Nanobody variants against a Mycobacteriaceae phage-related protein

The target is a phage-related protein from Mycobacteriaceae, and the sequence used here may be a single domain of it.

Target sequence: MKQIAWAGRALEDLKGFPREIVQRAGYQLFLLQTGELPKGAKPMPRIGSGCLELVVNGNGTWFRLLVAPNVDADTIWVLHCFQKKTNQTAAGDIQLAQQRLRQIP

The site is largely helical, running from target L11 to T34, and also takes in the N-terminus, a strand carrying Q3, I4 and W6, and loop residue E36. It mixes nonpolar side chains such as V22 and F30 with polar and charged ones such as K15, R19 and Q33.

Starting nanobody sequence: DVQLVESGGGLVQPGGSLRLSCAASGRTFSSYNMGWFRQAPGKEREFIGAITSIGGKTYYAVSEKGRFTISRDNSKNTLYLQMNSLRPEDTAVYYCAALEFFIADNPRRFVLYWGQGTLVTVSS

The predicted pose of the binder on its target:
Amino acid sequence: MKQIAWAGRALEDLKGFPREIVQRAGYQLFLLQTGELPKGAKPMPRIGSGCLELVVNGNGTWFRLLVAPNVDADTIWVLHCFQKKTNQTAAGDIQLAQQRLRQIP
Amino acid sequence: DVQLVESGGGLVQPGGSLRLSCAASGRTFSSYNMGWFRQAPGKEREFIGAITSIGGKTYYAVSEKGRFTISRDNSKNTLYLQMNSLRPEDTAVYYCAALEFFIADNPRRFVLYWGQGTLVTVSS
């Protein structure tokens, strides 16, 4: 079962979300650890090969986790956690995830 | 805040069974993933297993496979640990815990609230 690693401020940012959202995000990360694909996960090849956007619904709000599940055989990297303002992921969020992916040892 | 109180500990003979309960105060019990831990004298607190808030799915540490069962009753704000085929090495203080979220690695890192513990002694 893969381990979870957190790039930059990703864990701190996630913990700032409403409690319900934090719980739902954790469940999606658990599914990835078991080898299951969370419902609604979207490929994000602009960030890197195999990268995903995990969708966590809230009460009228949309939260996202950008993850790199295949950096190595044993680790799922959470690159960036944020609240979407539109149905499109902002270029700044993609760029931050790309930067953090390059900084993984 | 959530307050957690374990009960049901005591003396039991090897091969026996025991059910632990964890009563939670507050209206948020159903929104927490919950876990069981134990601590034998002179040892680190050890993860036993967890149960999710969503879907009631369980995960057990490999060492506890098949002997322990975790369940929850959200209507009673209670978490349960059923322990069967008890052995002297199961002697420990047992703790329930409310988890920030459930992932399989380092579950102690994400404990928000601990109970005070209940002692289980397995001896002839």
């Amino acid at each position: 079962m893969k381990q979870i690693a957190w790039a930059g401020r990703a864990l701190e940012d996630l913990k700032g979300f409403p409690r319900e959202i934090v719980q739902r995000a954790g469940y999606q990360l658990f599914l990835l650890q078991t080898g299951e694909l969370p419902k609604g996960a979207k490929p994000m090849p602009r960030i890197g090969s195999g990268c995903l956007e995990l969708v966590v619904n809230g009460n009228g709000t949309w939260f996202r986790l950008l993850v790199a599940p295949n950096v190595d055989a044993d680790t799922i990297w959470v690159l960036h956690c944020f609240q979407k303002k539109t149905n499109q992921t902002a270029a700044g969020d993609i760029q931050l995830a790309q930067q953090r992916l390059r900084q993984i040892p | 805040d959530v307050q957690l109180v374990e009960s049901g500990g005591g003396l039991v003979q090897p091969g026996g069974s025991l059910r632990l309960s964890c009563a939670a105060s507050g209206r948020t019990f159903s929104s927490y993933n919950m876990g069981w831990f134990r601590q034998a004298p002179g040892k680190e607190r050890e993860f036993i297993g967890a149960i999710t808030s969503i879907g009631g799915k369980t995960y057990y540490a490999v060492s506890e496979k098949g002997r322990f069962t975790i369940s929850r009753d959200n209507s009673k704000n209670t978490l349960y640990l059923q322990m069967n085929s008890l052995r002297p090495e199961d002697t420990a203080v047992y703790y329930c815990a409310a988890l920030e979220f459930f992932i399989a690695d380092n579950p102690r890192r994400f404990v928000l609230y601990w109970g005070q513990g209940t002692l289980v002694t397995v001896s002839s």

The nanobody initially meets the site through its CDR3 loop, with some contact from CDR2. Residues are numbered sequentially along each chain, not by an antibody scheme. Every substitution is in the binder and is made on the current lead, which at first is the starting design. All structures and outcomes here are computed predictions, and none has been tested experimentally.

Round 1. F101->D replaces a CDR3 ring that rests against target W6, L11, V22 and G26. The substitution is predicted to weaken binding and is dropped. The variant cannot be placed reliably on the target, so its contacts are unknown. A likely cost is bringing a charge into a nonpolar patch, where little compensates for the water it must shed.

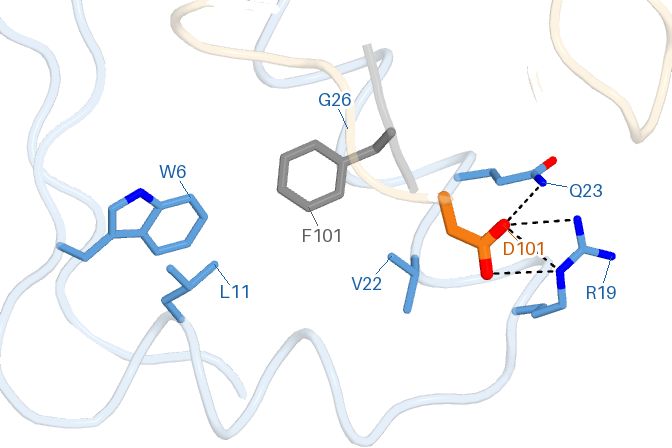
F101->D is shown with target W6, L11, R19, V22, Q23 and G26, with the old side chain in gray, the new one in orange and target residues in blue. Each close-up shows one of several predicted models, with close polar atoms joined by dashes; the discussion ignores those that don't recur across predictions.

Round 2. D105->E lengthens a CDR3 residue that touches target Q3 and hydrogen bonds to Q33 and the backbone of I4. This is expected to hurt, so aspartate stays. No dependable bound arrangement emerges. Since the charge is the same, the extra methylene probably carries the carboxylate past its hydrogen bond partners.

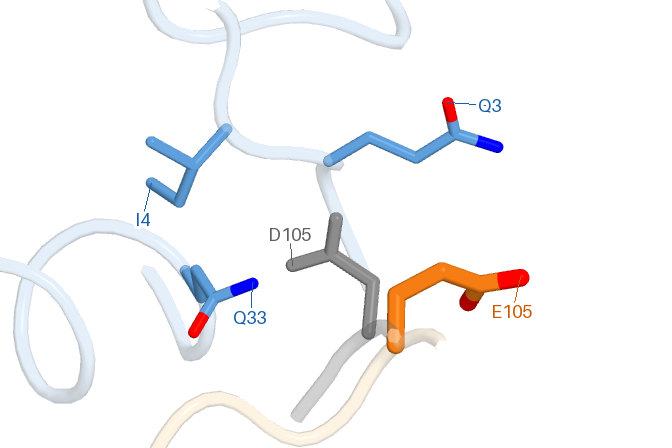
D105->E is shown beside target Q3, I4 and Q33.

Round 3. L99->D alters a CDR3 residue whose backbone hydrogen bonds to target Q23. Binding is predicted to weaken, and the starting design remains the current lead. The variant's placement is uncertain, and a backbone contact does not explain why the side chain matters. Leucine may help support the shape of the loop.

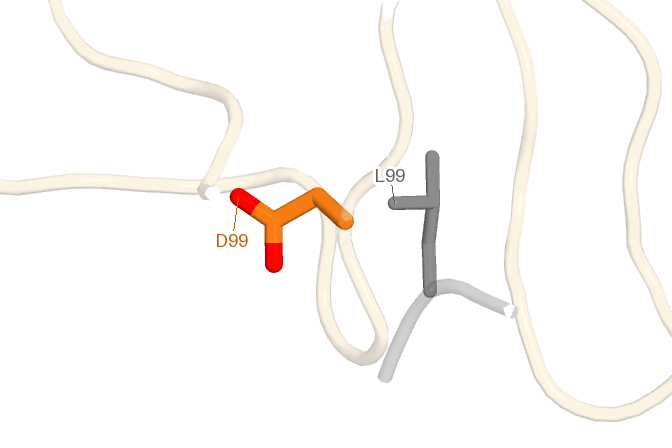
L99->D is shown with no target residue near enough to be drawn.

Round 4. F101->M puts a flexible thioether in place of the ring lying against target W6, L11, V22 and G26. It is predicted to strengthen binding, and this variant becomes the current lead. Methionine keeps W6, V22 and G26 and meets L14 instead of L11. Elsewhere, binder I54 now reaches target R24, and binder I103 reaches target L29. An unbranched nonpolar chain may adapt to this hollow and let the surrounding loops settle closer.

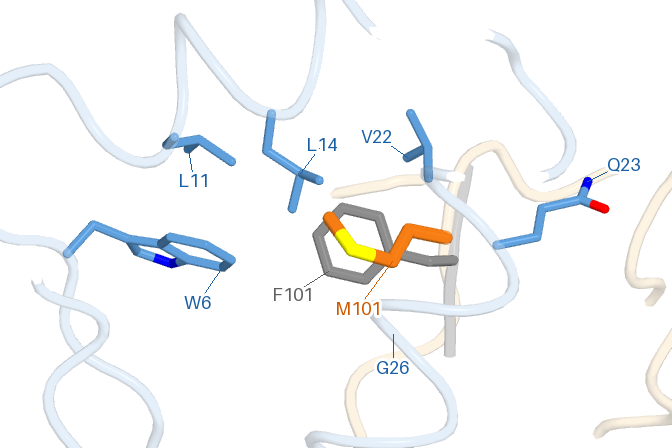
F101->M appears among target W6, L11, L14, V22, Q23 and G26.

Round 5. L112->Y changes a CDR3 residue that has no persistent contact with the target. The substitution is expected to hurt and is not kept. Tyrosine does lie against target R19, but binder I54 loses target R24 and binder I103 loses target L29. The added contact may shift the nanobody enough to loosen its fit elsewhere.

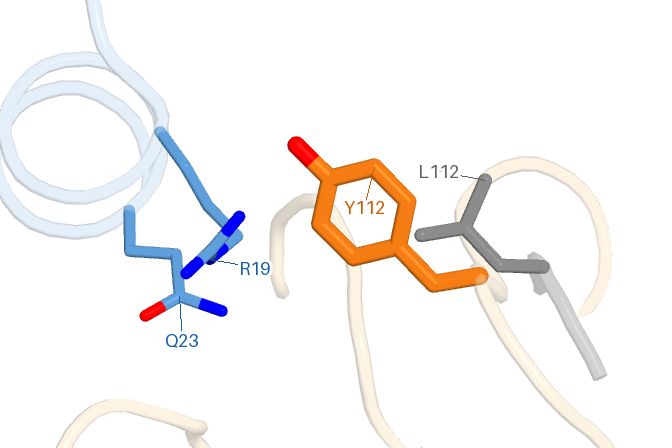
L112->Y is drawn with target R19 and Q23.

Round 6. F102->Y adds a hydroxyl to the CDR3 ring that sits against target F30. This is predicted to weaken binding, so phenylalanine is retained. The modelled complex is too uncertain to read contacts from. Possibly the hydroxyl finds neither room nor a hydrogen bond partner at this aromatic contact.

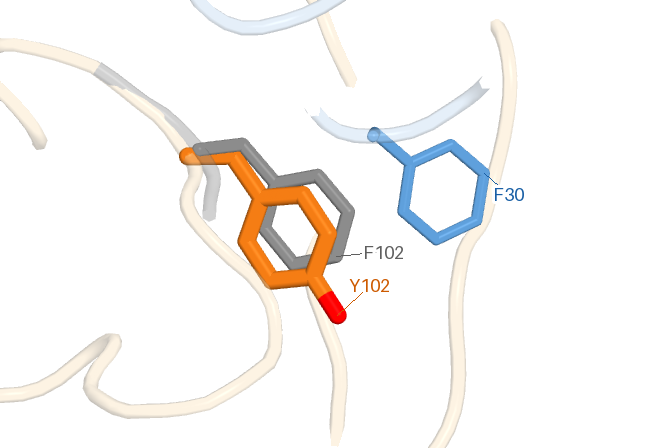
F102->Y is shown next to target F30.

Round 7. I54->P places proline in CDR2, where isoleucine leans on target R24. Predicted binding is about the same, and the current lead stands. Proline makes no lasting contact with the target. That suggests the R24 contact is worth little by itself, although a stiffer loop could be offsetting its loss.

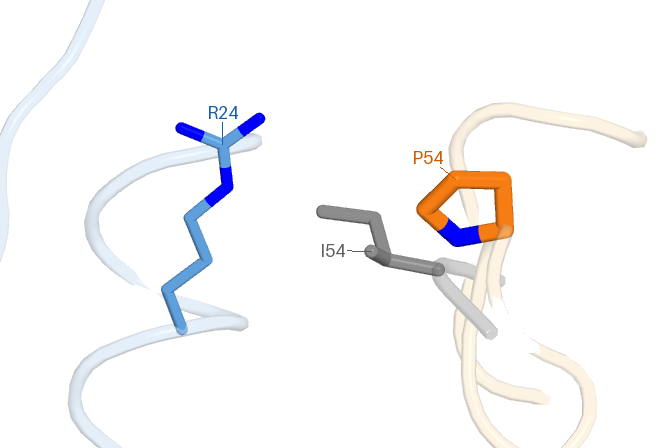
I54->P appears with target R24.

Round 8. D105->N removes the charge from the residue that touches target Q3 and hydrogen bonds to Q33 and the I4 backbone. It is expected neither to help nor to hurt, and D105 is kept. Asparagine reproduces all of these contacts. Taken with the glutamate result, this suggests that reach and hydrogen bonding matter more here than negative charge.

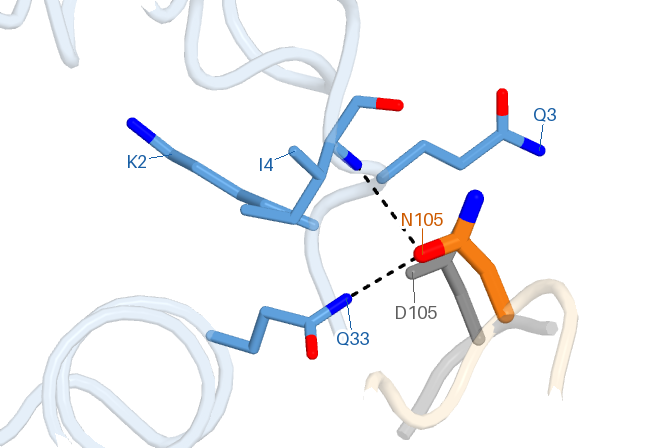
D105->N is drawn beside target K2, Q3, I4 and Q33.

Round 9. M101->S puts a small polar side chain where methionine contacts target W6, L14, V22 and G26. Binding is predicted to weaken sharply, and methionine stays. No trustworthy placement is found for the variant. Serine probably leaves the hollow unfilled, which agrees with the aspartate result in pointing to a need for nonpolar bulk.

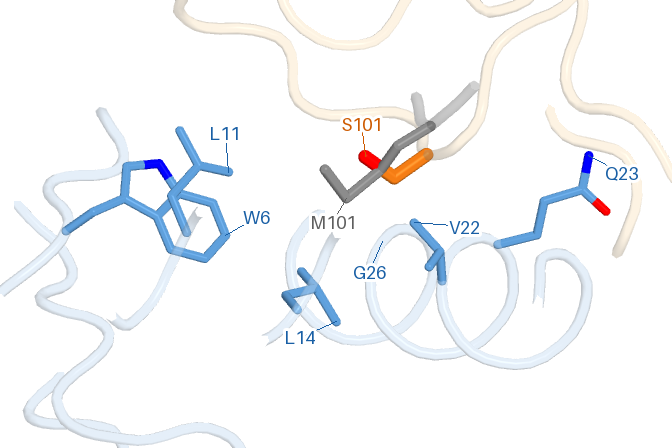
M101->S is shown among target W6, L11, L14, V22, Q23 and G26.

Round 10. K57->Y exchanges a CDR2 lysine lying along target Y27 for an aromatic residue. The prediction is essentially unchanged, so the substitution is not carried forward. Tyrosine also rests on Y27. Its ring and the hydrocarbon stem of lysine seem to serve about equally well for that contact.

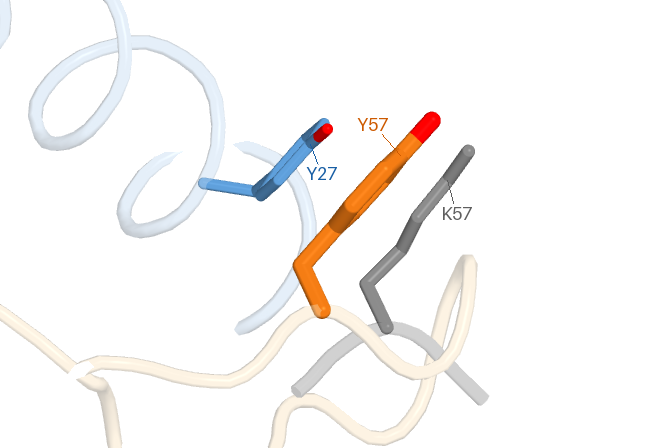
K57->Y appears next to target Y27.

Round 11. F110->I replaces a CDR3 ring that, in the current lead, touches target L11 and K15. The change is expected to hurt and is set aside. The variant has no well-defined position on the target. Both residues are hydrophobic, so the shorter, branched isoleucine presumably lacks the reach or flat face needed to cover this stretch of helix.

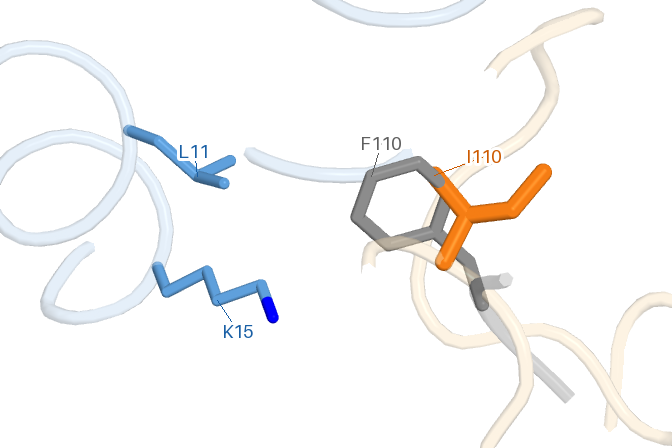
F110->I is drawn with target L11 and K15.

Round 12. K57->R keeps the positive charge on the CDR2 residue that contacts target Y27. It is predicted to strengthen binding and joins M101 in the current lead. Arginine retains Y27, extends to target F30 and forms a salt bridge with target E36, while binder I54 also gains contact with Y27. The longer side chain, with its flat guanidinium group, probably allows it to lie along the aromatic surface and reach the acid at once.

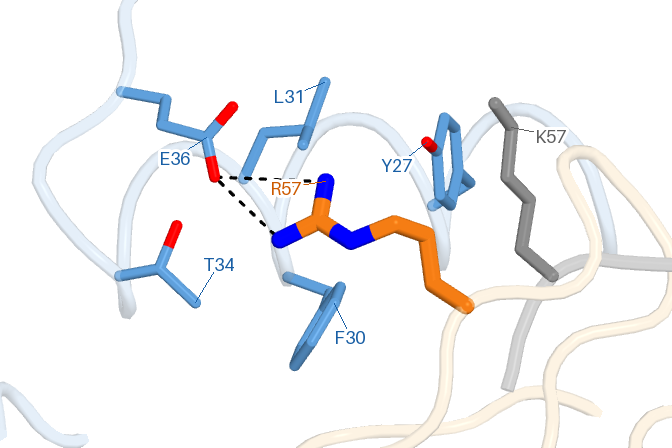
K57->R is shown with target Y27, F30, L31, T34 and E36.

Round 13. N106->Q adds a methylene to a CDR3 amide that has no consistent partner on the target. This is expected to help greatly, and the current lead now carries M101, R57 and Q106. Glutamine hydrogen bonds to target W6 and the backbone of I4. Binder I103 also comes against W6, while binder E100 loses its close packing with target K15 but keeps the salt bridge. The extra length likely brings the amide within range of the target strand.

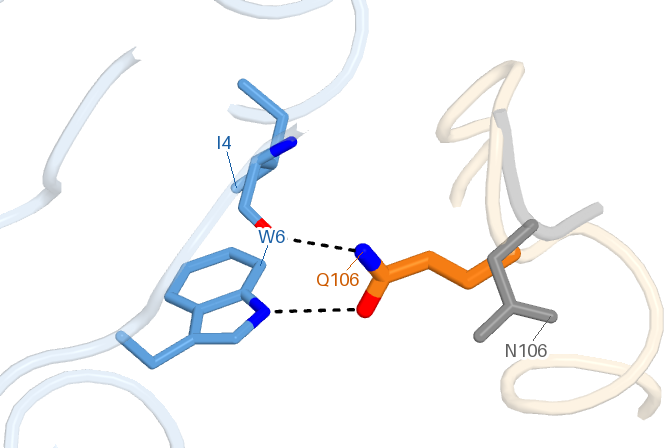
N106->Q appears beside target I4 and W6.

Round 14. Y59->T shrinks a CDR2 residue whose ring contacts target M1 and F30. The substitution is predicted to weaken binding, so tyrosine remains. Threonine only grazes F30, and the hydrogen bond from binder Q106 to target W6 disappears. The ring may both cover nonpolar surface and help keep CDR3 aligned with the strand.

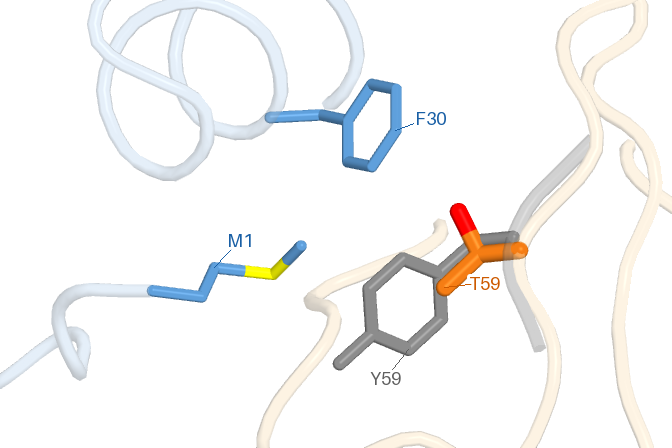
Y59->T is drawn with target M1 and F30.

Round 15. M101->F restores the starting residue where methionine sits against target W6, L14, V22 and G26. In this background it is expected to hurt badly, and it is rejected. Phenylalanine touches the same residues, yet target W6 loses both its contact with binder I103 and its hydrogen bond with binder Q106. The rigid ring may disturb how the loop fits around W6, which could matter more now that Q106 bonds there.

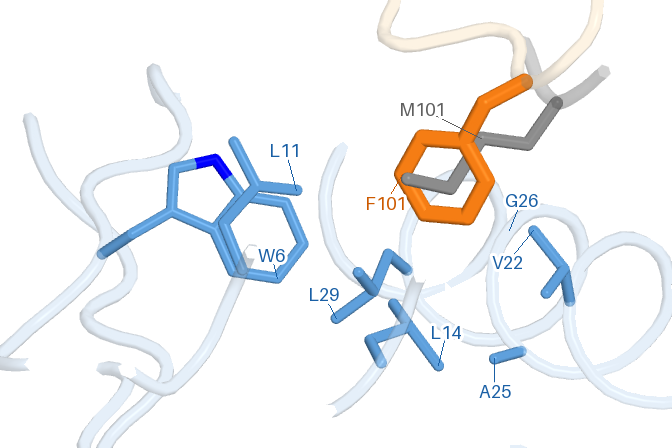
M101->F is shown among target W6, L11, L14, V22, A25, G26 and L29.

Round 16. Y32->Q changes a CDR1 residue that only brushes target R19 and Q23. Predicted binding holds about level, and the current lead is unchanged. Glutamine keeps a marginal contact with Q23. Binder E100 gains target V22, while binder I103 loses target W6. These shifts may cancel, and position 32 itself seems peripheral.

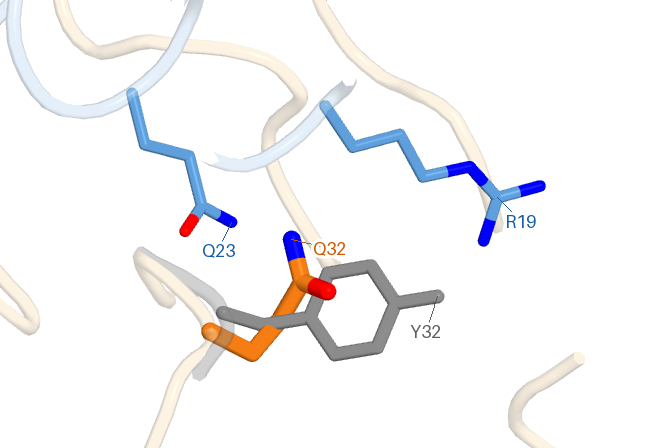
Y32->Q appears with target R19 and Q23.

Round 17. E100->W puts a large aromatic group in place of the CDR3 glutamate that forms a salt bridge with target K15. It is predicted to weaken binding, and glutamate is kept. Tryptophan lies against target K15 and V22 but cannot pair with the charge. The added nonpolar contact apparently does not repay the lost salt bridge.

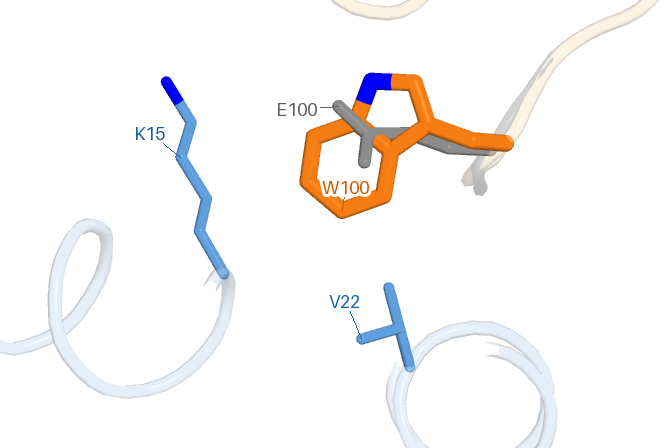
E100->W is drawn beside target K15 and V22.

The best design of the series is the current lead from round 13, F101->M + K57->R + N106->Q. It is predicted to bind far more strongly than the start, and its interface is modelled with confidence.

Final nanobody sequence: DVQLVESGGGLVQPGGSLRLSCAASGRTFSSYNMGWFRQAPGKEREFIGAITSIGGRTYYAVSEKGRFTISRDNSKNTLYLQMNSLRPEDTAVYYCAALEMFIADQPRRFVLYWGQGTLVTVSS

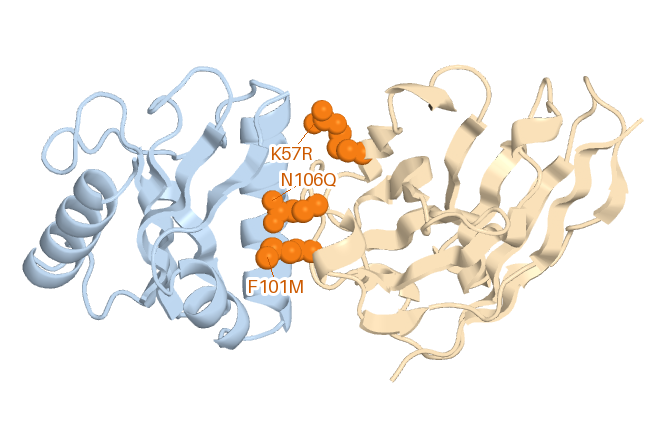
The whole final complex is shown with the target in pale blue, the binder in pale orange and the side chains that differ from the start as orange spheres.

The predictions favor a binder whose CDR3 fills the hollow formed by target W6, L14, V22 and G26 while hydrogen bonding to the neighboring strand. Binder position 101 does best with flexible, nonpolar methionine, ahead of a phenyl ring or a short polar or charged group. Along the strand, length appears decisive: position 105 suits aspartate or asparagine but not glutamate, whereas position 106 prefers the longer glutamine, which reaches target I4 and W6.

Around that core, the predictions favor aromatic residues at binder F102 and Y59 against target F30, and at binder F110 against target L11. They also favor complementary charges, with binder R57 facing target E36 and binder E100 facing target K15. Binder positions 32 and 54 tolerate the replacements tried. Changes to avoid are shrinking the rings at 59 or 110, adding a hydroxyl at 102, putting aspartate at 99, and introducing large aromatics at 100 or 112, where new contacts come at the expense of existing ones.